Q: The target is a YlbF family regulator from a Spirochaetota bacterium: MSDIEDIKQKAYELANSIAEHPVATRYFSLLQQMNEDEEALQLLSRLVEHGKKLNQKMESGEIDIENDPVSVELREALIEKPLVKEFVTAQNEYLGLIKEIMEILHHRLNP

The starting design is a nanobody: EVQLVESGGGVVQPGGSLRLSCVASRIIHVLYFMAWYRQTPGNQRDWLATISGGDAKAYADSVKGRFTVSRDNAKNTVYLQMNSLRPEDTALYYCRDDFFDYWGQGTLVTVSS

Folding the sequences together gives this model.
Amino acid sequence: MSDIEDIKQKAYELANSIAEHPVATRYFSLLQQMNEDEEALQLLSRLVEHGKKLNQKMESGEIDIENDPVSVELREALIEKPLVKEFVTAQNEYLGLIKEIMEILHHRLNP
Amino acid sequence: EVQLVESGGGVVQPGGSLRLSCVASRIIHVLYFMAWYRQTPGNQRDWLATISGGDAKAYADSVKGRFTVSRDNAKNTVYLQMNSLRPEDTALYYCRDDFFDYWGQGTLVTVSS
Repeated sequence: MSDIEDIKQKAYELANSIAEHPVATRYFSLLQQMNEDEEALQLLSRLVEHGKKLNQKMESGEIDIENDPVSVELREALIEKPLVKEFVTAQNEYLGLIKEIMEILHHRLNP
Repeated sequence: EVQLVESGGGVVQPGGSLRLSCVASRIIHVLYFMAWYRQTPGNQRDWLATISGGDAKAYADSVKGRFTVSRDNAKNTVYLQMNSLRPEDTALYYCRDDFFDYWGQGTLVTVSS
């Protein structure tokens, strides 16, 4: 096997180890559930869009974040649809794992 | 399950400083809004400060210029730096994930001579 093919094989073995880790299996399971639930997808879209608008309000000096009517509505919707909260949490854990792995690679390769 | 744990409370003299920490058992992310609240006996929790995933910051008028919210994503930690403390800042201090409604158990700050 060529030196490059051996590197590729090790990359494949790493990917398999990541895919078998509970952080990854939980994320991909919840991702599938999200993709099958139009209401959950719509709520996630509203959360992302509202987060951008709220960030702009905070930068402009508007500070009544707790009583913002859209924020209140979204918090209530998230209680009624816990799948969205579970998904975002799992996604963050998975992306955190990927980030740590990428940092190991970058550190080792860029002494 | 996400758990939030506040620490750094204690007894301090007026004019003193404290830094509170809120450690999340899981990652704090750019889509989330993390906030600090405080509560005095017999009163509702008062909002103090919020930090967004984009590092935008907002403060209640009562603490502007004295308190600073910040975070360290590598440690999954949000901080509240409290300077120029006054006796009326005496309270139980809480952190909150504002959209997912996770609360910590609180840390007590006492400002007295």

How does it sit on the target?

A: It lies across helices and an adjoining loop. With each chain numbered sequentially, not by an antibody scheme, F33 in CDR1 rests on target G51, L54 and M58, and CDR2 gathers around that same methionine. Framework Y37 and W47 meet the target loop at E66 and I63. In CDR3, D98 forms a salt bridge with target R75, F99 lies against target L47, H50 and S71, and F100 against target L78, K85 and V88. These structures and all the effects on binding discussed here are computed predictions, not laboratory measurements.

Q: What does Y32N/D98Y/F100L do?

A: It is predicted to be strongly advantageous and becomes the parent, the design on which further replacements are made. Y98 gives up the salt bridge but packs against target I65, S71 and R75, hydrogen bonding to S71 and the I65 backbone. L100 loses target L78, and position 32 has no steady contact before or after. Tyrosine's combination of ring and hydroxyl plausibly helps, though its effect is not isolated.

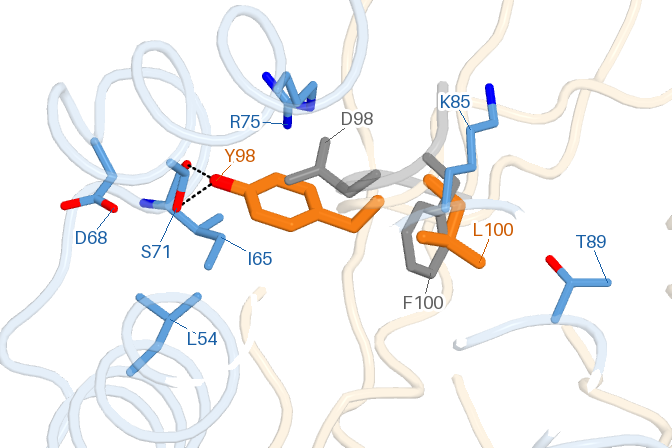
D98Y and F100L near target I65, S71, R75 and K85, with old side chains gray, new ones orange and target residues blue. Dashes in these pictures mark polar contacts in a single prediction; the discussion ignores those that don't recur across predictions.

Q: And K57T/L100F?

A: This variant is predicted to be advantageous and is the new parent. The restored F100 regains target L78 while keeping K85 and V88. Binder position 57 only grazes target M58 with either side chain, so the ring's longer reach is the likelier explanation.

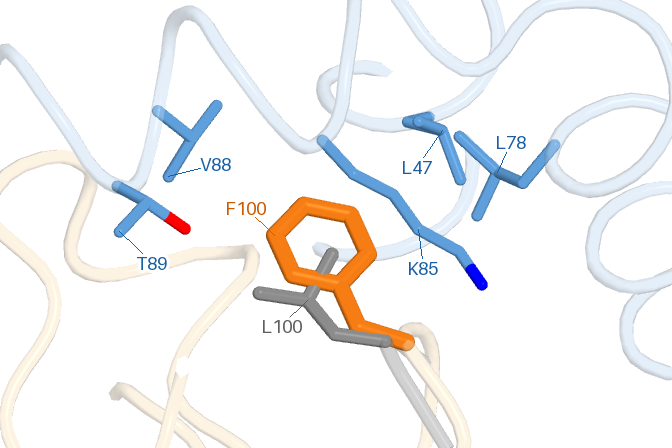
L100F beside target L78, K85 and V88.

Q: What about I28L/T50V?

A: The pair is predicted to be tolerated, with no real change, so the parent stays. L28 adds a backbone hydrogen bond to target N92, and V50 touches target M58 and I65 just as threonine does. Elsewhere, packing against target N55 and T89 is lost, perhaps offsetting any gain.

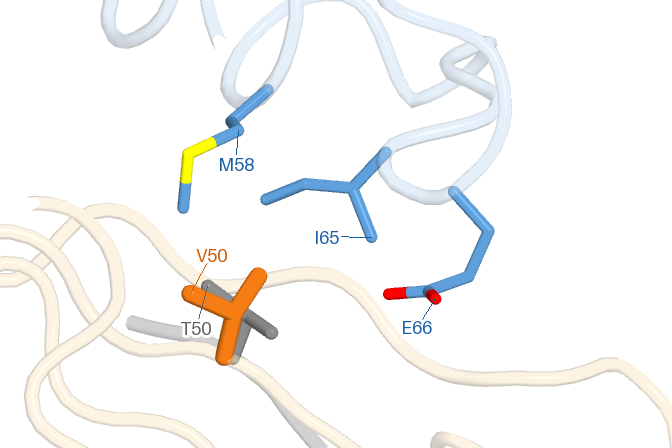
T50V beside target M58, I65 and E66.

Q: How does H29F/V30G/T50V fare?

A: It is predicted to be advantageous, and all three replacements carry forward. F29 brushes target N92 where histidine has no steady contact, G30 gives up valine's packing on target V48 and K52, and V50 keeps the same partners. Their neighbours gain: binder L31 reaches target V88, and binder N32 hydrogen bonds to target N92. Since T50V also appears in the tolerated variant, the benefit may come from CDR1 resettling around a flexible glycine.

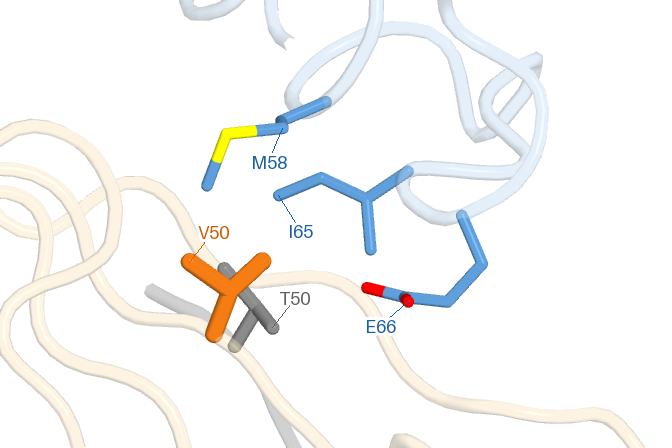
T50V with target M58, I65 and E66 around it.

Q: What happens with F33T/V50A/F100I?

A: The prediction is severe damage, and the parent is kept. T33 and A50 only skim the surface around target L54, M58 and I65 that the larger residues cover. I100 keeps target K85 and V88 but loses L47 and L78, which F100 reaches in this parent. All three side chains shrink, probably leaving hydrophobic surface poorly filled.

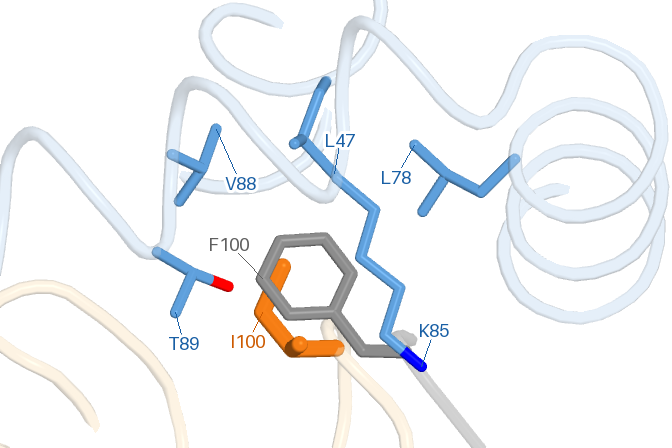
F100I among target L47, L78, K85 and V88.

Q: And N32M/I51M/F100D?

A: This is also predicted to be strongly damaging. D100 forms a salt bridge with target K85 but gives up the ring's hydrophobic packing. M32 loses the hydrogen bond to target N92, while binder position 51 stays peripheral. A charge pair at the surface seems a poor exchange for those contacts.

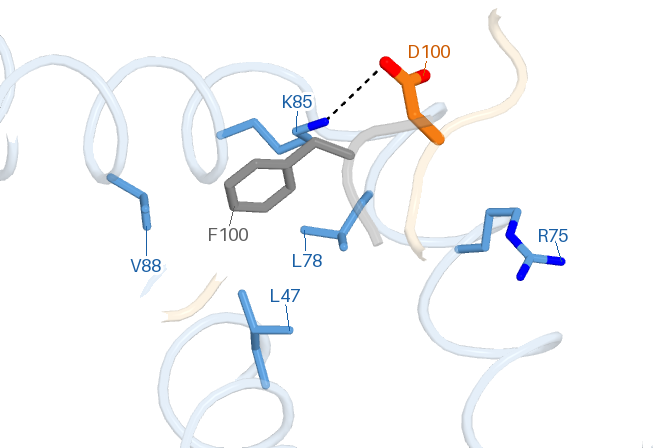
F100D near target L47, L78, K85 and V88.

Q: What does I27L/S52Q/Y102N give?

A: A variant predicted to be damaging. L27 holds on to target N92 but loses E93. Q52 lacks serine's hydrogen bond to target N55 and its close fit against M58, and N102 hydrogen bonds to target K85 instead of packing on it. Glutamine may be too long for the serine's place, but the three effects cannot be separated.

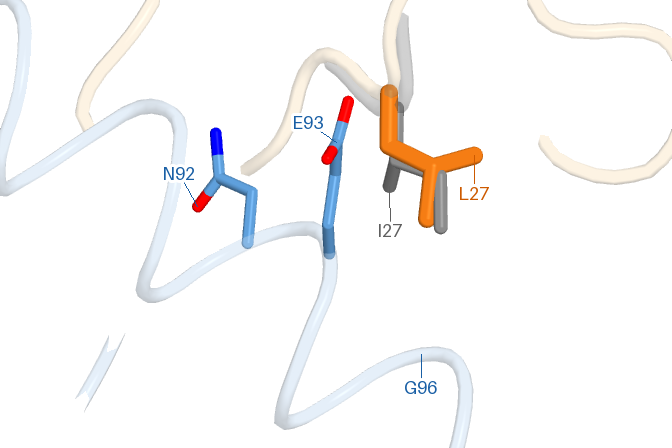
I27L beside target N92, E93 and G96.

Q: What about R96E/Y98H?

A: Heavy damage is predicted. Binder R96 sits close to the like-charged target R75, so reversing its charge might look attractive, yet E96 finds no steady partner. H98 keeps contact with target I65 and R75 but loses the hydrogen bonds to S71 and the I65 backbone, presumably because it is shorter than tyrosine. CDR1 also loses hydrogen bonds to target N92.

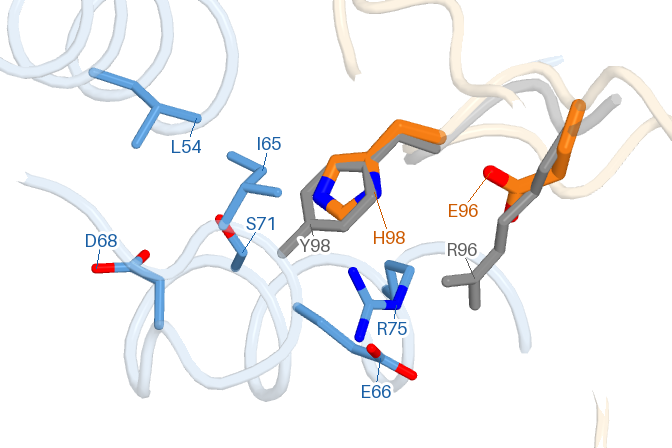
R96E and Y98H near target I65, E66, S71 and R75.

Q: How does N32V/D101I compare with the parent?

A: It is predicted to be very damaging. Valine's side chain cannot replace asparagine's hydrogen bond to target N92, and position 101 shifts from target R75 to K85. Binder R26 also loses its salt bridge with target E93. Removing D101 may leave the nearby arginines without a balancing charge, though the CDR1 losses could matter as much.

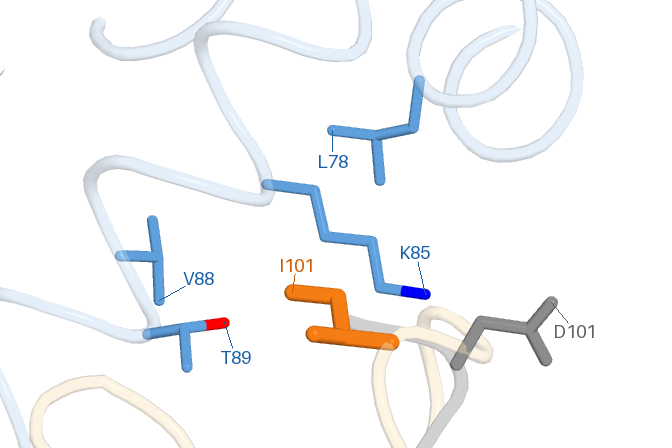
D101I near target L78, K85, V88 and T89, with the old binder laid onto the new pose.

Q: And N32D/F33I/F100Y?

A: Together they are predicted to be severely damaging. D32 loses the bond to target N92, and I33 keeps target L54 but no longer covers G51 or M58. Y100 retains most of phenylalanine's partners, missing only target L47. These replacements look conservative, which suggests that exact shape and hydrogen bonding matter at one or more of the sites.

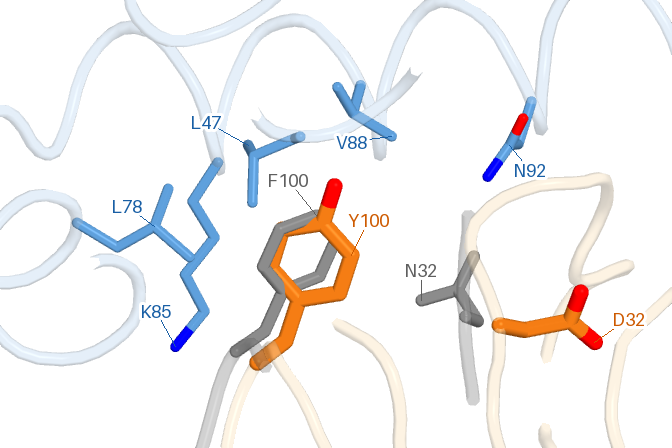
F100Y and N32D with target L47, L78, K85, V88 and N92.

Q: What comes of F29L/L31V/R96K?

A: The variant is predicted to be damaging. L31 packs against target L47, V48 and V88, whereas V31 merely grazes target N92. L29 loses an already faint contact, and K96 hardly reaches target R75. The shorter valine leaving its hydrophobic patch is a plausible cause, along with binder I27 slipping off target N92.

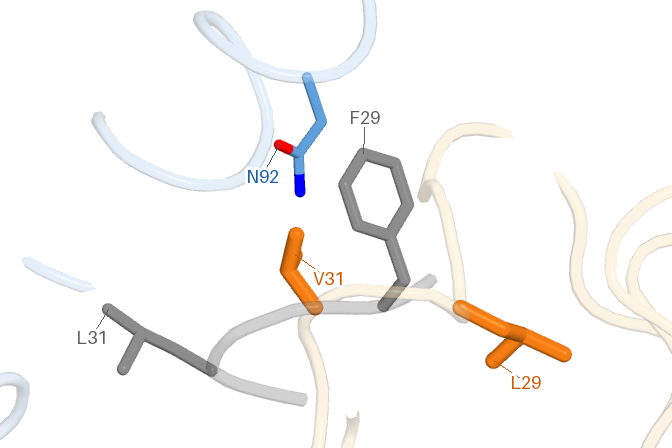
L31V and F29L near target N92, with the old binder laid onto the new pose.

Q: What about I27Y/F29E/R96G?

A: Damage is predicted here too. Y27 moves from target N92 and E93 to G96 and K99, and E29 forms a salt bridge with that lysine. Meanwhile G96 in the binder loses target R75, and binder L31 comes away from target V48 and V88. The new contacts farther along the helix apparently do not repay those losses.

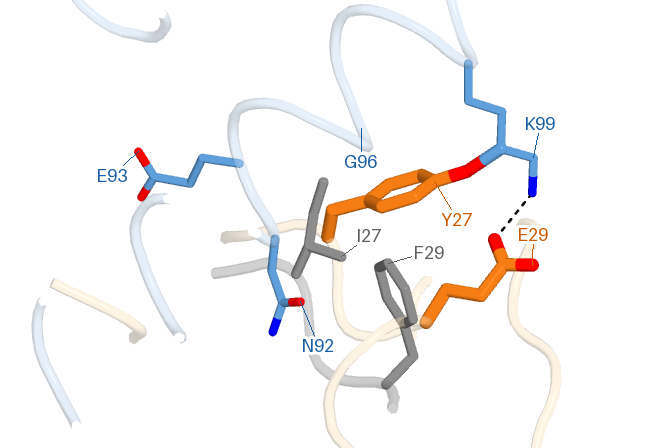
I27Y and F29E beside target N92, E93, G96 and K99.

Q: And S52I/R96W/Y98E?

A: It is predicted to be strongly damaging. The variant has no reliable placement on the target, so its contacts cannot explain the result. Chemically, it removes the serine hydroxyl that bonds to target N55 and the tyrosine that spans target I65, S71 and R75, either of which could contribute.

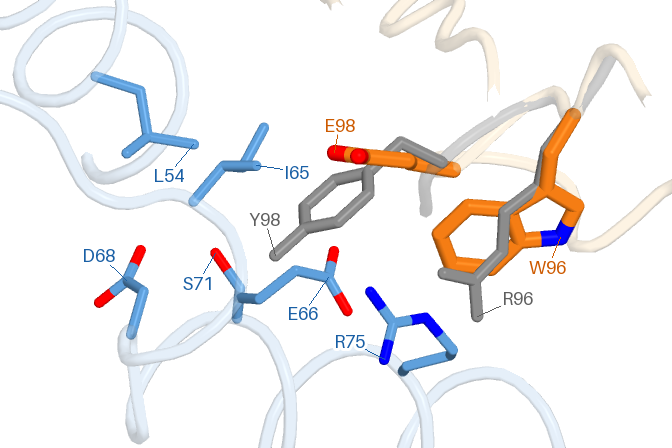
Y98E and R96W near target I65, E66, S71 and R75, with the variant laid onto the parent's pose.

Q: How does I27L/F100E do?

A: The pair is predicted to be highly damaging. E100 pairs with target K85 but loses L47, L78 and V88, while L27 keeps target E93 and loses N92. As with aspartate at position 100, a salt bridge seems unable to stand in for a ring on this largely hydrophobic patch.

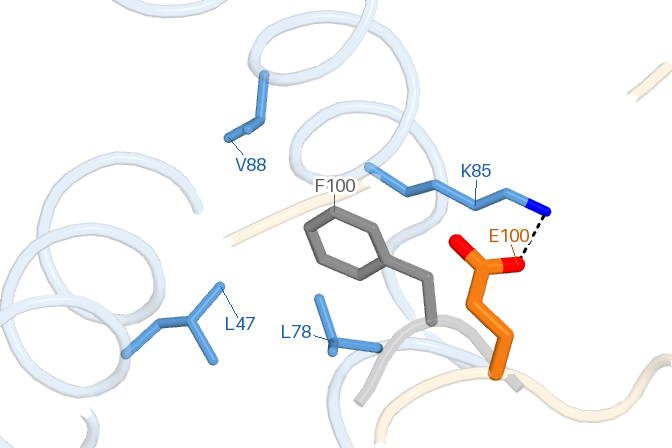
F100E among target L47, L78, K85 and V88.

Q: What does N32D/R96H do?

A: It is predicted to be damaging. D32 again loses the hydrogen bond to target N92, and H96 only brushes target R75. Aspartate matches asparagine in size but adds a charge and lacks its hydrogen bond donor, which may matter here, although R96H could share the cost.

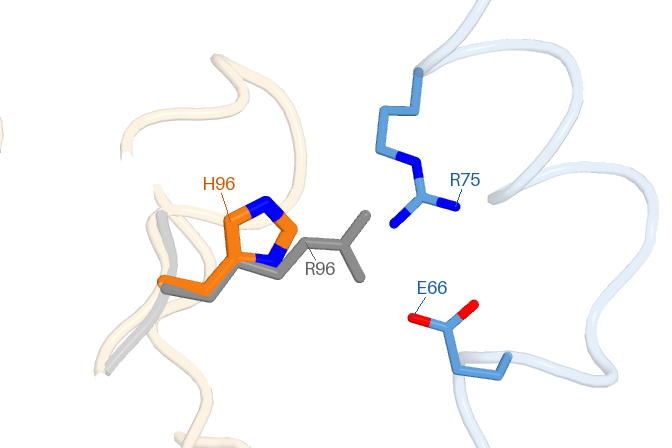
R96H beside target E66 and R75.

Q: And N32K/S52R/F100Y?

A: Severe damage is predicted. No dependable pose emerges, so there are no new contacts to compare. Long, positively charged side chains replace the short ones that bond to target N92 and N55, and a hydroxyl is added to the ring facing target L47 and L78, but blaming any one of them is guesswork.

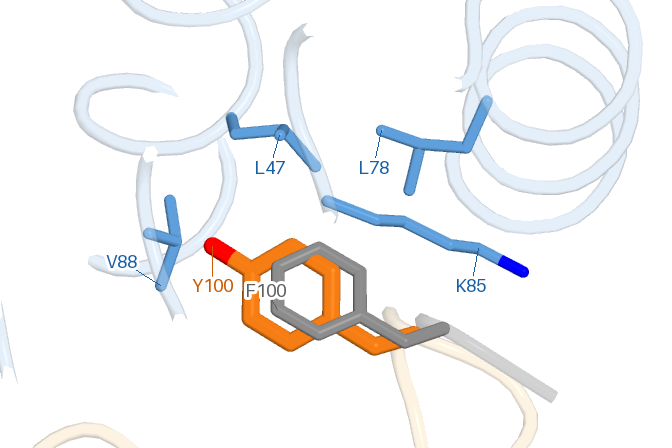
F100Y near target L47, L78, K85 and V88.

Q: Which design comes out best overall?

A: The parent that H29F/V30G/T50V produces: EVQLVESGGGVVQPGGSLRLSCVASRIIFGLNFMAWYRQTPGNQRDWLAVISGGDATAYADSVKGRFTVSRDNAKNTVYLQMNSLRPEDTALYYCRDYFFDYWGQGTLVTVSS

It differs from the start by H29F/V30G/Y32N/T50V/K57T/D98Y, with position 100 back at phenylalanine. Together these replacements are predicted to be strongly advantageous, and the interface is modelled with confidence.

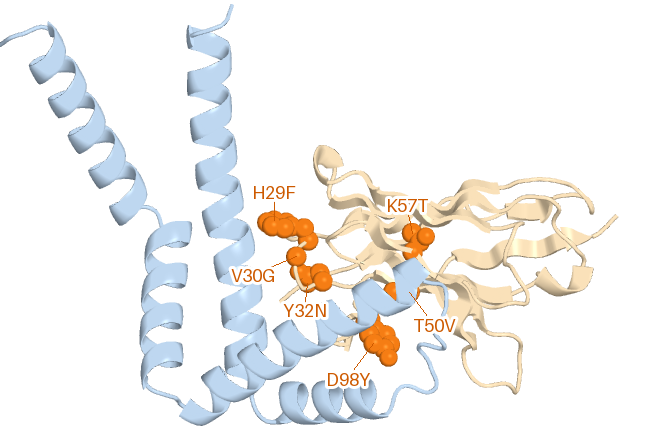
The whole final complex, with the target pale blue, the binder pale orange and side chains that differ from the start as orange spheres.

Q: So what does this target want from a binder?

A: The predictions favor aromatic side chains at the centre of the interface. In CDR3, that means Y98 packing and hydrogen bonding across target I65, S71 and R75, F99 against target L47, H50 and L54, and F100 covering target L47, L78, K85 and V88. Binder F33 and V50 cover the surface around target M58, L31 reaches target V48 and V88, and framework Y37 and W47 hold the target loop.

Around that core they favor short, neutral hydrogen bonding residues, N32 for target N92 and S52 for target N55, with binder R26 and I27 beside target E93. They also favor keeping R96 and D101 next to target R75, despite the neighbouring positive charges.

Variants are predicted to suffer when they shrink the hydrophobic side chains at binder positions 31 and 33, put an acid in place of the ring at 98 or 100, or substitute N32 or S52. A new salt bridge is no assurance of improvement. Because every variant combines replacements, these preferences are inferences from recurring patterns, not isolated effects.